# Shaping a nanobody against a Streptomyces primase/polymerase domain

The target was a *Streptomyces* protein containing a bifunctional DNA primase/polymerase N-terminal domain. The site comprised a helical stretch with acidic and aliphatic side chains, together with strands and loops bearing aromatic and charged residues.

Target sequence: MTMTSAIHRPEWVPAAGHRLCLTGVHFDAVRIGGLHGELVADHLIEATDEDAGPIVCEAGRGRWVYFLLPPGAARRYDWPPGVQRLPGQGGRTVAYVGVPALEGNTWPLRWYSAPTPTAPHVDARALHGAVARPRAGGPLT

Starting nanobody (VHH): QLQLVESGGGLVQAGGSMRLSCAASRNILRFDMGWHRQAPGKQRELVAKIYNTDTYYADSVKGRFTISRDNTKNTVYLQMNSLKVEDTAVYYCAAESFTGSLRYWGQGTQVTVSS

Here is the predicted structure of the unmutated complex.
């Protein structure tokens, strides 16, 4: 068998199962719950022609969608209610995000969108644009 | 949005085998994929589902049918072995979003098992 696999696995993605990764090292993280997170993720996937970068979903009670941004990038923006930077504003807490392997049993985590060489992270500006739209009837210009 | 197209159906003798394919128009990594079937005069029923890496099978097909997915080809398969006349139905591919709020269906493919 040849080792000609096209699978791209960054060093911070585990070979099996899942791993808790400290934010701020290999990525920053923003999470959005439920259907809202799913719709934002779908928008980014469509807008990037299916190259949105790493998005992880967590099944179970929270049904969270985690967007993995370049390190430092999440702090460049103010996020609207319902869109959570990890760690959150205020106290000086640390945050860990579960990162699944690309194959095998990774429950309760799964890749919603995988990292690629061309999109090793989600574009933070694109994510912020997708969630920061005006509340009052949208853009008319 | 996501379009699903089934293929591989047709006529097969009881005891035979058949493989159905479901081609998706977009990446299926984020979807839970499944097969449903509807026999004449009956309601559509779930046959098999692949959820993350886990699989589910209806009792009537367990041990005979195998679902699999190839995310690089955006394709889901249903391998059907030891077919019975009662497996005669239109088979539908389905994709379900993470939250379960969005679901997409194919047009279906006929499987007819003759005695």
């Amino acid at each position: 068998m040849t080792m000609t696999s096209a699978i791209h696995r960054p060093e911070w993605v585990p070979a099996a199962g899942h791993r808790l990764c400290l934010t701020g090292v290999h990525f920053d993280a923003v999470r959005i719950g439920g259907l809202h997170g799913e719709l934002v993720a779908d928008h980014l996937i469509e807008a990037t022609d299916e190259d949105a970068g790493p998005i992880v979903c967590e099944a179970g009670r929270g049904r969270w969608v985690y967007f993995l941004l370049p390190p430092g990038a999440a702090r460049r923006y103010d996020w609207p209610p319902g869109v959570q930077r990890l760690p959150g504003q205020g106290g000086r807490t640390v945050a860990y995000v579960g990162v699944p392997a690309l194959e095998g049993n990774t429950w309760p985590l799964r890749w919603y969108s995988a990292p690629t060489p061309t999109a090793p992270h989600v574009d933070a500006r694109a994510l912020h644009g997708a969630v920061a739209r005006p509340r009052a009837g949208g853009p008319l210009t | 949005q996501l379009q699903l197209v089934e293929s591989g159906g047709g006529l097969v003798q009881a005891g035979g085998s058949m493989r159905l394919s479901c081609a998706a128009s977009r990446n299926i990594l984020r979807f839970d994929m499944g097969w449903h079937r509807q026999a004449p005069g009956k309601q559509r029923e779930l046959v098999a589902k692949i959820y993350n890496t886990d699989t589910y099978y209806a009792d009537s097909v367990k041990g005979r049918f195998t679902i699999s997915r190839d995310n690089t080809k955006n394709t889901v398969y249903l391998q059907m072995n030891s077919l019975k006349v009662e497996d005669t139905a239109v088979y539908y591919c389905a994709a379900e979003s993470f939250t379960g709020s969005l679901r997409y269906w194919g047009q279906g493919t006929q499987v007819t098992v003759s005695s």

Residues are numbered sequentially along each chain, not by an antibody scheme. Every structure was predicted, and every binding outcome was inferred from those predictions rather than measured. Each round modified the best design so far, called the reference.

## 1. Ser101→Glu

Ser101→Glu, in CDR3, was predicted to leave the binder holding the target about as tightly as before. The serine had grazed target Leu35, whereas the glutamate found no lasting partner. Elsewhere, two backbone hydrogen bonds disappeared while salt bridges formed to target Asp49 and Glu38, changes that may have offset one another. The starting design remained the reference.

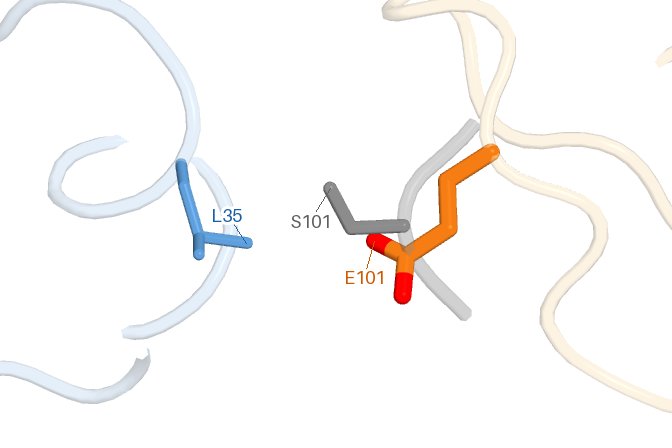
Ser101→Glu is shown beside target Leu35, with the old side chain gray, the new one orange and the target blue. Dashes in these pictures mark polar contacts in a single prediction; only those that persist from model to model count as bonds in the text.

## 2. Arg26→His/Tyr51→Arg/Phe98→Leu

Against the reference, Arg26→His/Tyr51→Arg/Phe98→Leu likely lost on predicted binding. In CDR1, Arg26 had formed a salt bridge with target Glu50, and in CDR2, Tyr51 had rested against target Trp107. Phe98 of CDR3 had nestled among target Cys57, Glu58, Ala59, Arg63, Val65 and Tyr112. The variant could not be placed reliably and was dropped, with no single substitution identifiable as the cause.

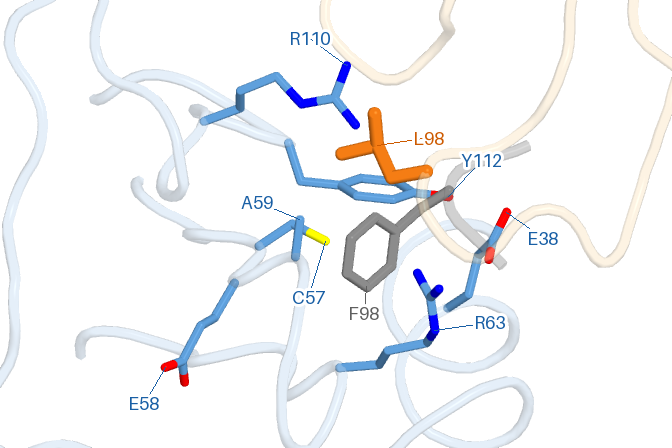
Phe98→Leu is shown with target residues including Cys57, Glu58, Ala59 and Tyr112.

## 3. Leu29→Arg/Arg103→Tyr

With Leu29→Arg/Arg103→Tyr, the modelled binder performed like the reference. Leu29 in CDR1 had leaned on target Ser113, but its replacement made no persistent contact, nor did either residue at CDR3 position 103. The pose shifted, trading several backbone hydrogen bonds for a salt bridge from binder Arg30 to target Glu50 and new packing around binder Phe98. Neither substitution was kept.

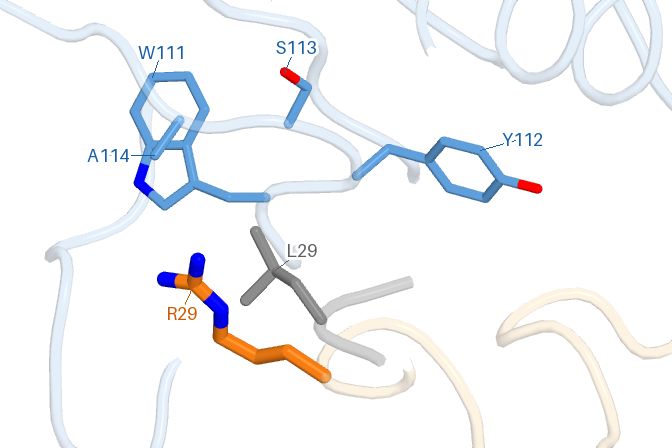
Leu29→Arg is shown near target Trp111, Tyr112, Ser113 and Ala114.

## 4. Arg26→Lys/Phe98→Ile/Leu102→Trp

Arg26→Lys/Phe98→Ile/Leu102→Trp probably weakened binding, according to the prediction. Lysine preserved the charge that had paired with target Glu50, and binder Leu102 in CDR3 had no stable contact to lose. Exchanging the well-packed Phe98 ring for a branched side chain was therefore a plausible cause, but the variant had no reliable pose in which to check this. It was discarded.

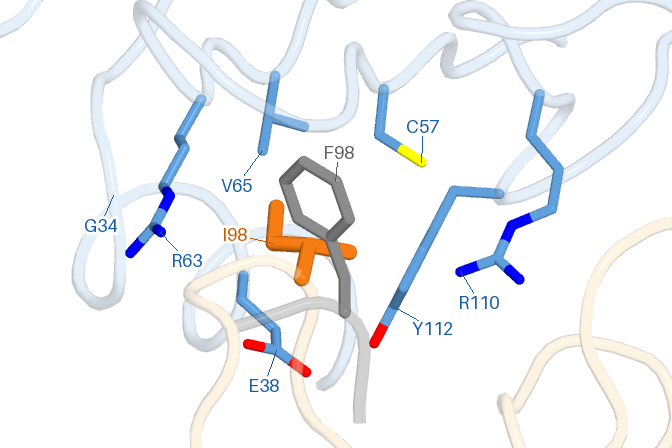
Phe98→Ile is shown with target residues including Cys57, Arg63, Val65 and Tyr112.

## 5. Phe98→Leu

Compared with the reference, Phe98→Leu alone likely lost on computed binding. The phenylalanine had packed broadly around target Cys57 and Tyr112, while its backbone hydrogen-bonded to target Glu38 and Arg63. With leucine, no dependable pose emerged. Hydrophobicity alone thus seemed insufficient, and the site apparently preferred a large, flat ring. Phe98 stayed.

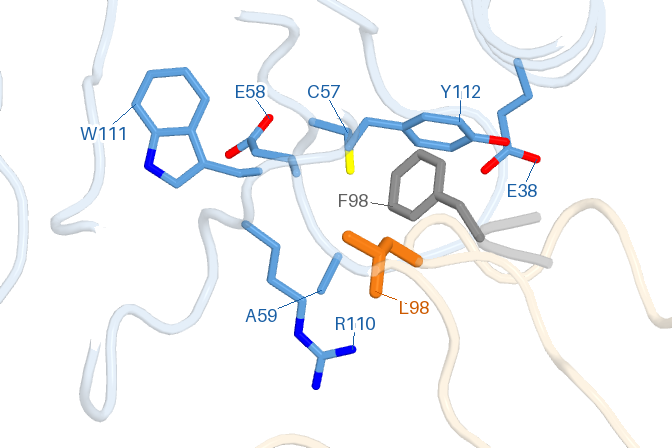
Phe98→Leu is shown among target residues including Glu38, Cys57, Arg110 and Tyr112.

## 6. Ile28→Phe/Asn52→Gly/Leu102→Arg

The binder carrying Ile28→Phe/Asn52→Gly/Leu102→Arg was predicted to outperform the reference. CDR1 position 28 had no stable contact before or after, and Gly52 in CDR2 only brushed target Arg110, much as asparagine had. Arg102, unlike the leucine, formed a salt bridge with Asp42 on the target helix. Binder Ser101 also gained a hydrogen bond to target Glu38, and binder Thr53 met target Glu103.

The new charge pair was an attractive explanation, although this round did not isolate it. All three substitutions entered the new reference.

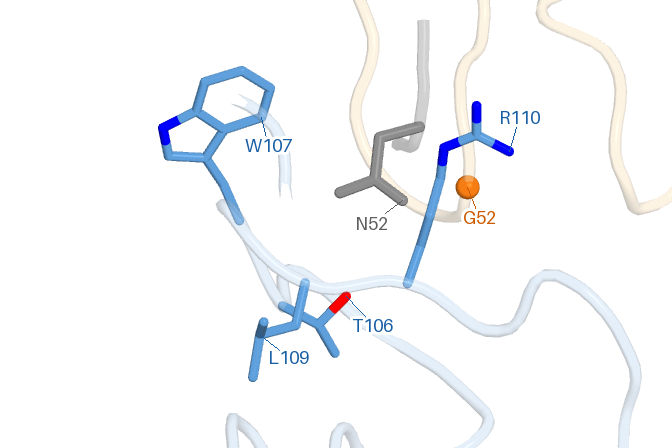
Asn52→Gly is shown near target Thr106, Trp107, Leu109 and Arg110.

## 7. Arg102→Asn

Arg102→Asn was expected to leave the binder attached less tightly. The shorter, neutral side chain lost the salt bridge to target Asp42, and the hydrogen bond from binder Ser101 to target Glu38 vanished too. This single change suggested that the acidic helix favored a long, positive partner. Arg102 was retained.

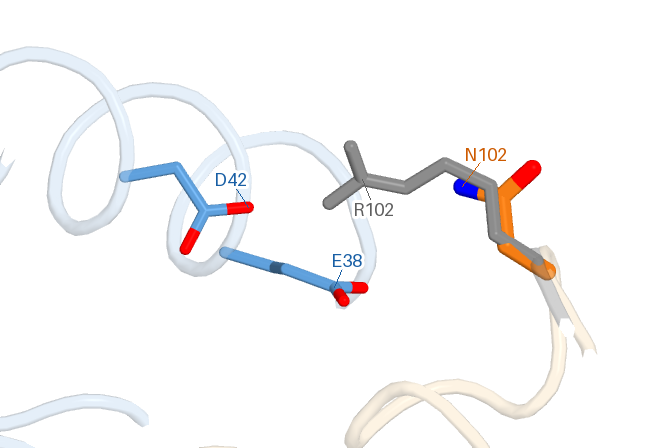
Arg102→Asn is shown with target Glu38 and Asp42.

## 8. Gly52→Glu

Against the reference, Gly52→Glu likely lost heavily on predicted binding. Glycine had made only glancing contact with target Arg110, and the variant had no trustworthy pose. The contacts did not explain the loss, since glutamate could in principle have paired with that arginine. The reference was unchanged.

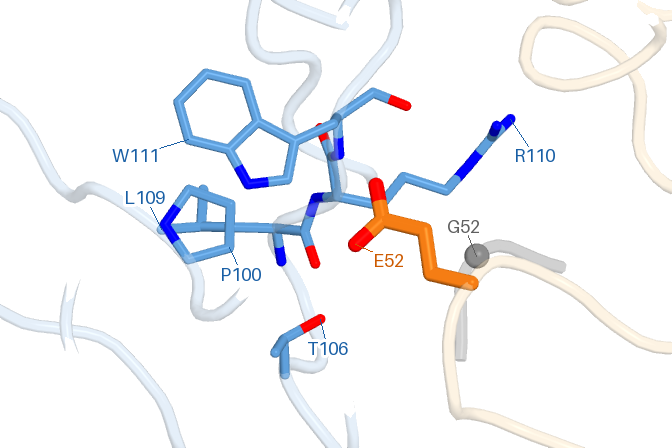
Gly52→Glu is laid onto the earlier pose, near target Thr106, Leu109, Arg110 and Trp111.

## 9. Asn27→Asp

With Asn27→Asp in CDR1, the modelled binder fell far short of the reference. Asn27 had been linked to target Glu50 by a backbone hydrogen bond, whereas the variant could not be positioned with confidence. Aspartate is nearly the same size as asparagine, so repulsion between two negative charges was a reasonable inference. The substitution was rejected.

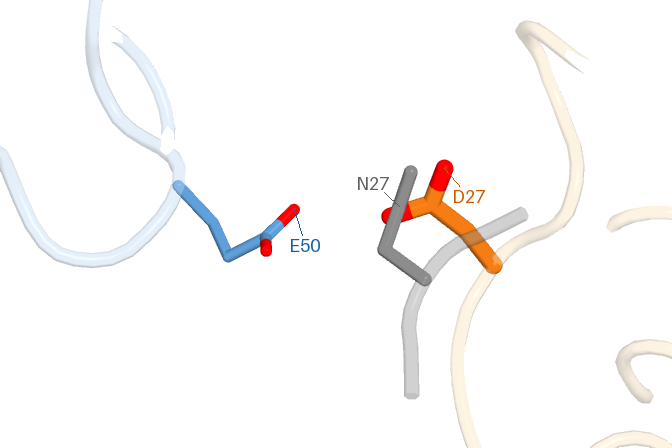
Asn27→Asp is shown beside target Glu50.

## 10. Phe31→Tyr/Gly52→Lys

Phe31→Tyr/Gly52→Lys, in CDR1 and CDR2 respectively, probably tightened binding in the model. Both old residues had lightly touched target Arg110, yet neither new one held a contact. Instead, the pose shifted. Binder Arg30 switched its salt bridge from target Asp42 to Glu50, binder Tyr51 settled against target Arg110, and binder Phe98 gained contact with target Ala59. Binder Leu29 and Thr53 lost their packing.

The benefit appeared to be indirect, and this round could not apportion it. The variant became the reference.

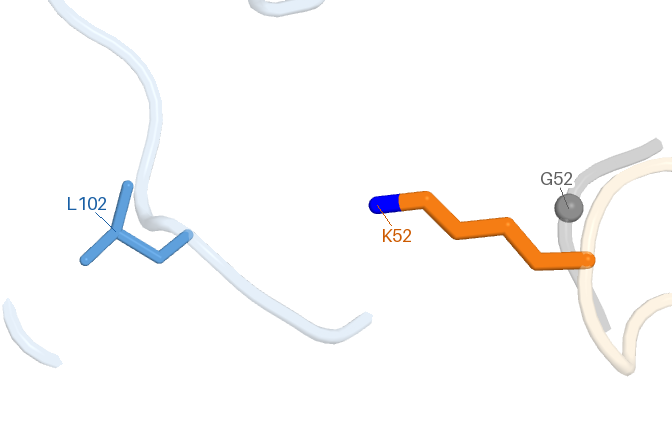
Gly52→Lys is shown near target Leu102, with the old binder laid onto the new pose.

## 11. Tyr31→Phe

Set against the new reference, the reversion Tyr31→Phe likely won on predicted binding. Neither ring engaged the target steadily, so the contacts offered no explanation. This variant differed from the round 6 design only by Gly52→Lys, however, which pointed to the lysine as the source of the gain in round 10. Phe31 and Lys52 were carried forward.

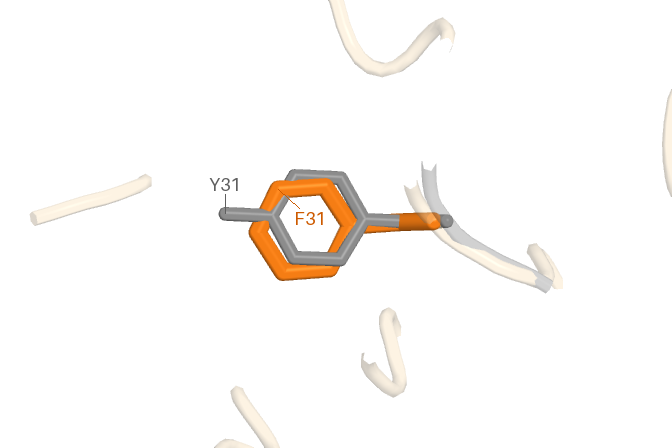
Tyr31→Phe is shown with no target residue close enough to be drawn.

## 12. Thr99→Trp

The binder bearing Thr99→Trp in CDR3 was computed to underperform the reference by a wide margin. Threonine had hydrogen-bonded to target Glu38 and packed against both it and target Arg63. Tryptophan spread further, reaching target Gly34, Glu58, Trp64 and Val65, but lost that hydrogen bond.

Although some polar contacts formed elsewhere, binder Ser97 also lost its bond to target Glu38, and binder Phe98 parted from target Trp107. The bulky ring may have disturbed a closely fitted loop. It was not kept.

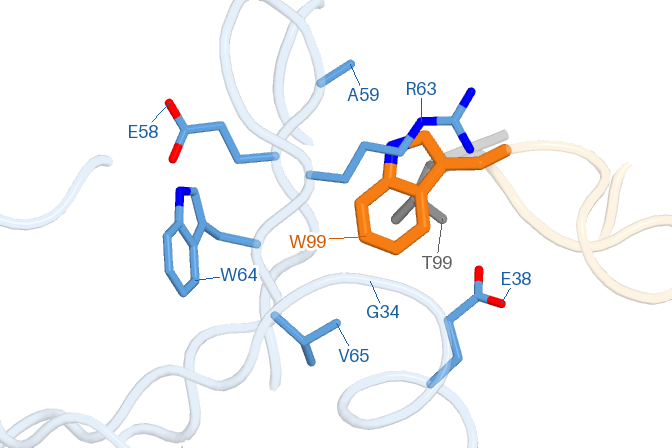
Thr99→Trp is shown with target residues including Gly34, Glu38, Arg63 and Trp64.

## 13. Thr99→Ser

Thr99→Ser was predicted to leave the binder holding the target much less tightly. Serine kept the hydrogen bond to target Glu38 and the contact with target Arg63, but no longer packed against the glutamate. Binder Ser101 also lost its packing with target Leu35. Together with round 12, this suggested that the position needed both a hydroxyl and the modest bulk of threonine's methyl group. Thr99 stayed.

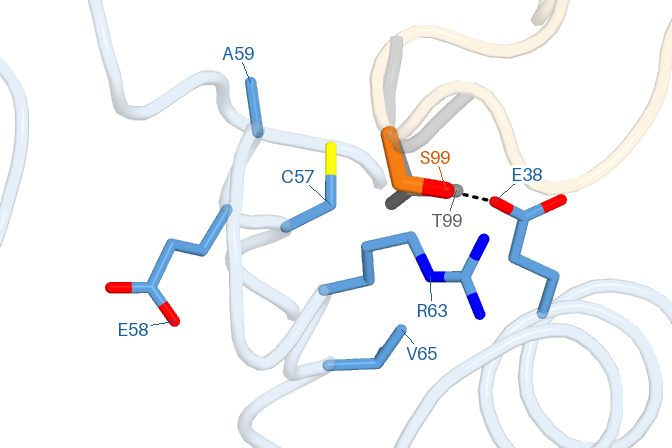
Thr99→Ser is shown with target residues including Glu38, Arg63 and Val65.

## 14. Asp32→Trp/Phe98→Arg/Arg102→Tyr

Against the reference, Asp32→Trp/Phe98→Arg/Arg102→Tyr likely lost badly on computed binding. Asp32 in CDR1 had paired with target Arg110. Binder Arg102 had by now formed salt bridges to target Glu38 and Asp42 and a hydrogen bond to target Tyr112. The variant removed both binder charges and put a cation in place of the Phe98 ring. No reliable pose resulted, the three effects could not be separated, and the reference stood.

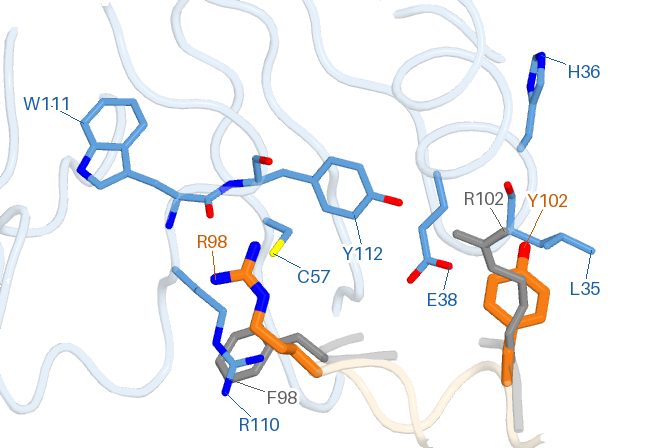
Phe98→Arg/Arg102→Tyr is laid onto the earlier pose, near target Leu35, Glu38, Cys57, Arg110 and Tyr112.

## 15. Leu29→Arg/Phe31→Tyr/Arg102→Leu

With Leu29→Arg/Phe31→Tyr/Arg102→Leu, the binder was predicted to perform far below the reference. Binder position 29 remained without a steady partner, while Tyr31 gained a hydrogen bond to target Asp42. Binder Leu102 lay against target Leu35, Glu38 and Leu39 but could not reproduce arginine's salt bridges or hydrogen bond. New salt bridges from binder Arg26 and Arg30 apparently did not compensate.

Rounds 7 and 11 suggested that both removing Arg102 and introducing Tyr31 could have contributed. The variant was discarded.

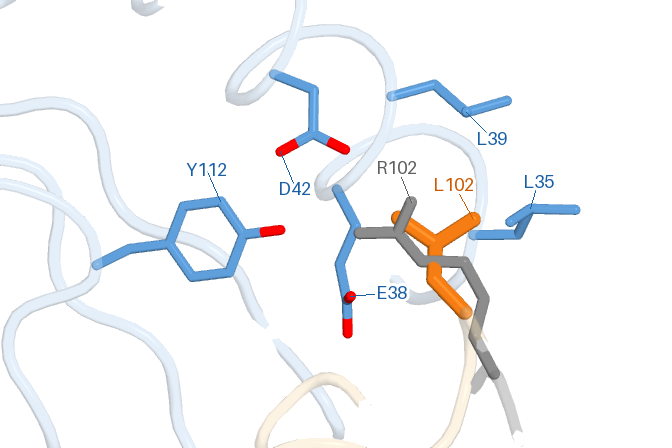
Arg102→Leu is shown with target Leu35, Glu38, Leu39, Asp42 and Tyr112.

## The final design

The best design came from round 11 and differed from the start by Ile28→Phe/Asn52→Lys/Leu102→Arg. It was predicted to bind far better than the starting nanobody, through a confidently modelled interface.

Final sequence: QLQLVESGGGLVQAGGSMRLSCAASRNFLRFDMGWHRQAPGKQRELVAKIYKTDTYYADSVKGRFTISRDNTKNTVYLQMNSLKVEDTAVYYCAAESFTGSRRYWGQGTQVTVSS

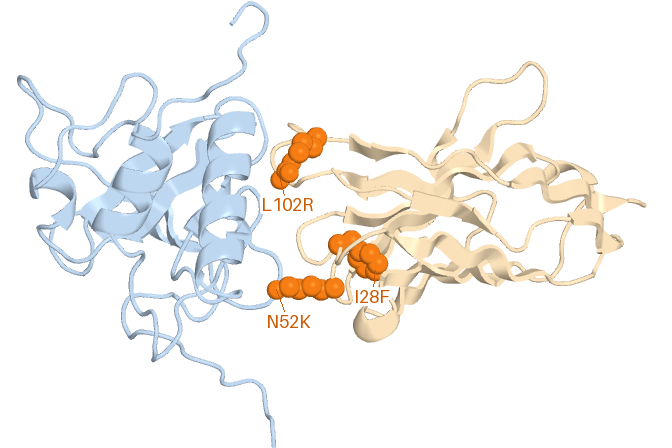
The whole final complex is shown with the target pale blue, the binder pale orange and the side chains that differ from the start as orange spheres.

## What the target wanted from a binder

The predictions favored an interface carried mainly by CDR3. Binder position 98 did best as phenylalanine, packed between target residues 57–59 and 107–110. Position 99 favored threonine, which joined Ser97 in hydrogen bonding to target Glu38. Position 102 favored arginine, which reached both Glu38 and Asp42 on the target helix.

Binder Arg30 and Asp32 added salt bridges to target Glu50 and Arg110, respectively, and binder Tyr51 packed against the latter, though none of the three was varied alone. Lys52 and Phe31 were preferred despite lacking steady contacts, while the contribution of Phe28 was never isolated.

The predictions argued against acidic residues at binder positions 27 and 52, aliphatic replacements for Phe98, either trimming or greatly enlarging Thr99, and removing the positive charge at position 102.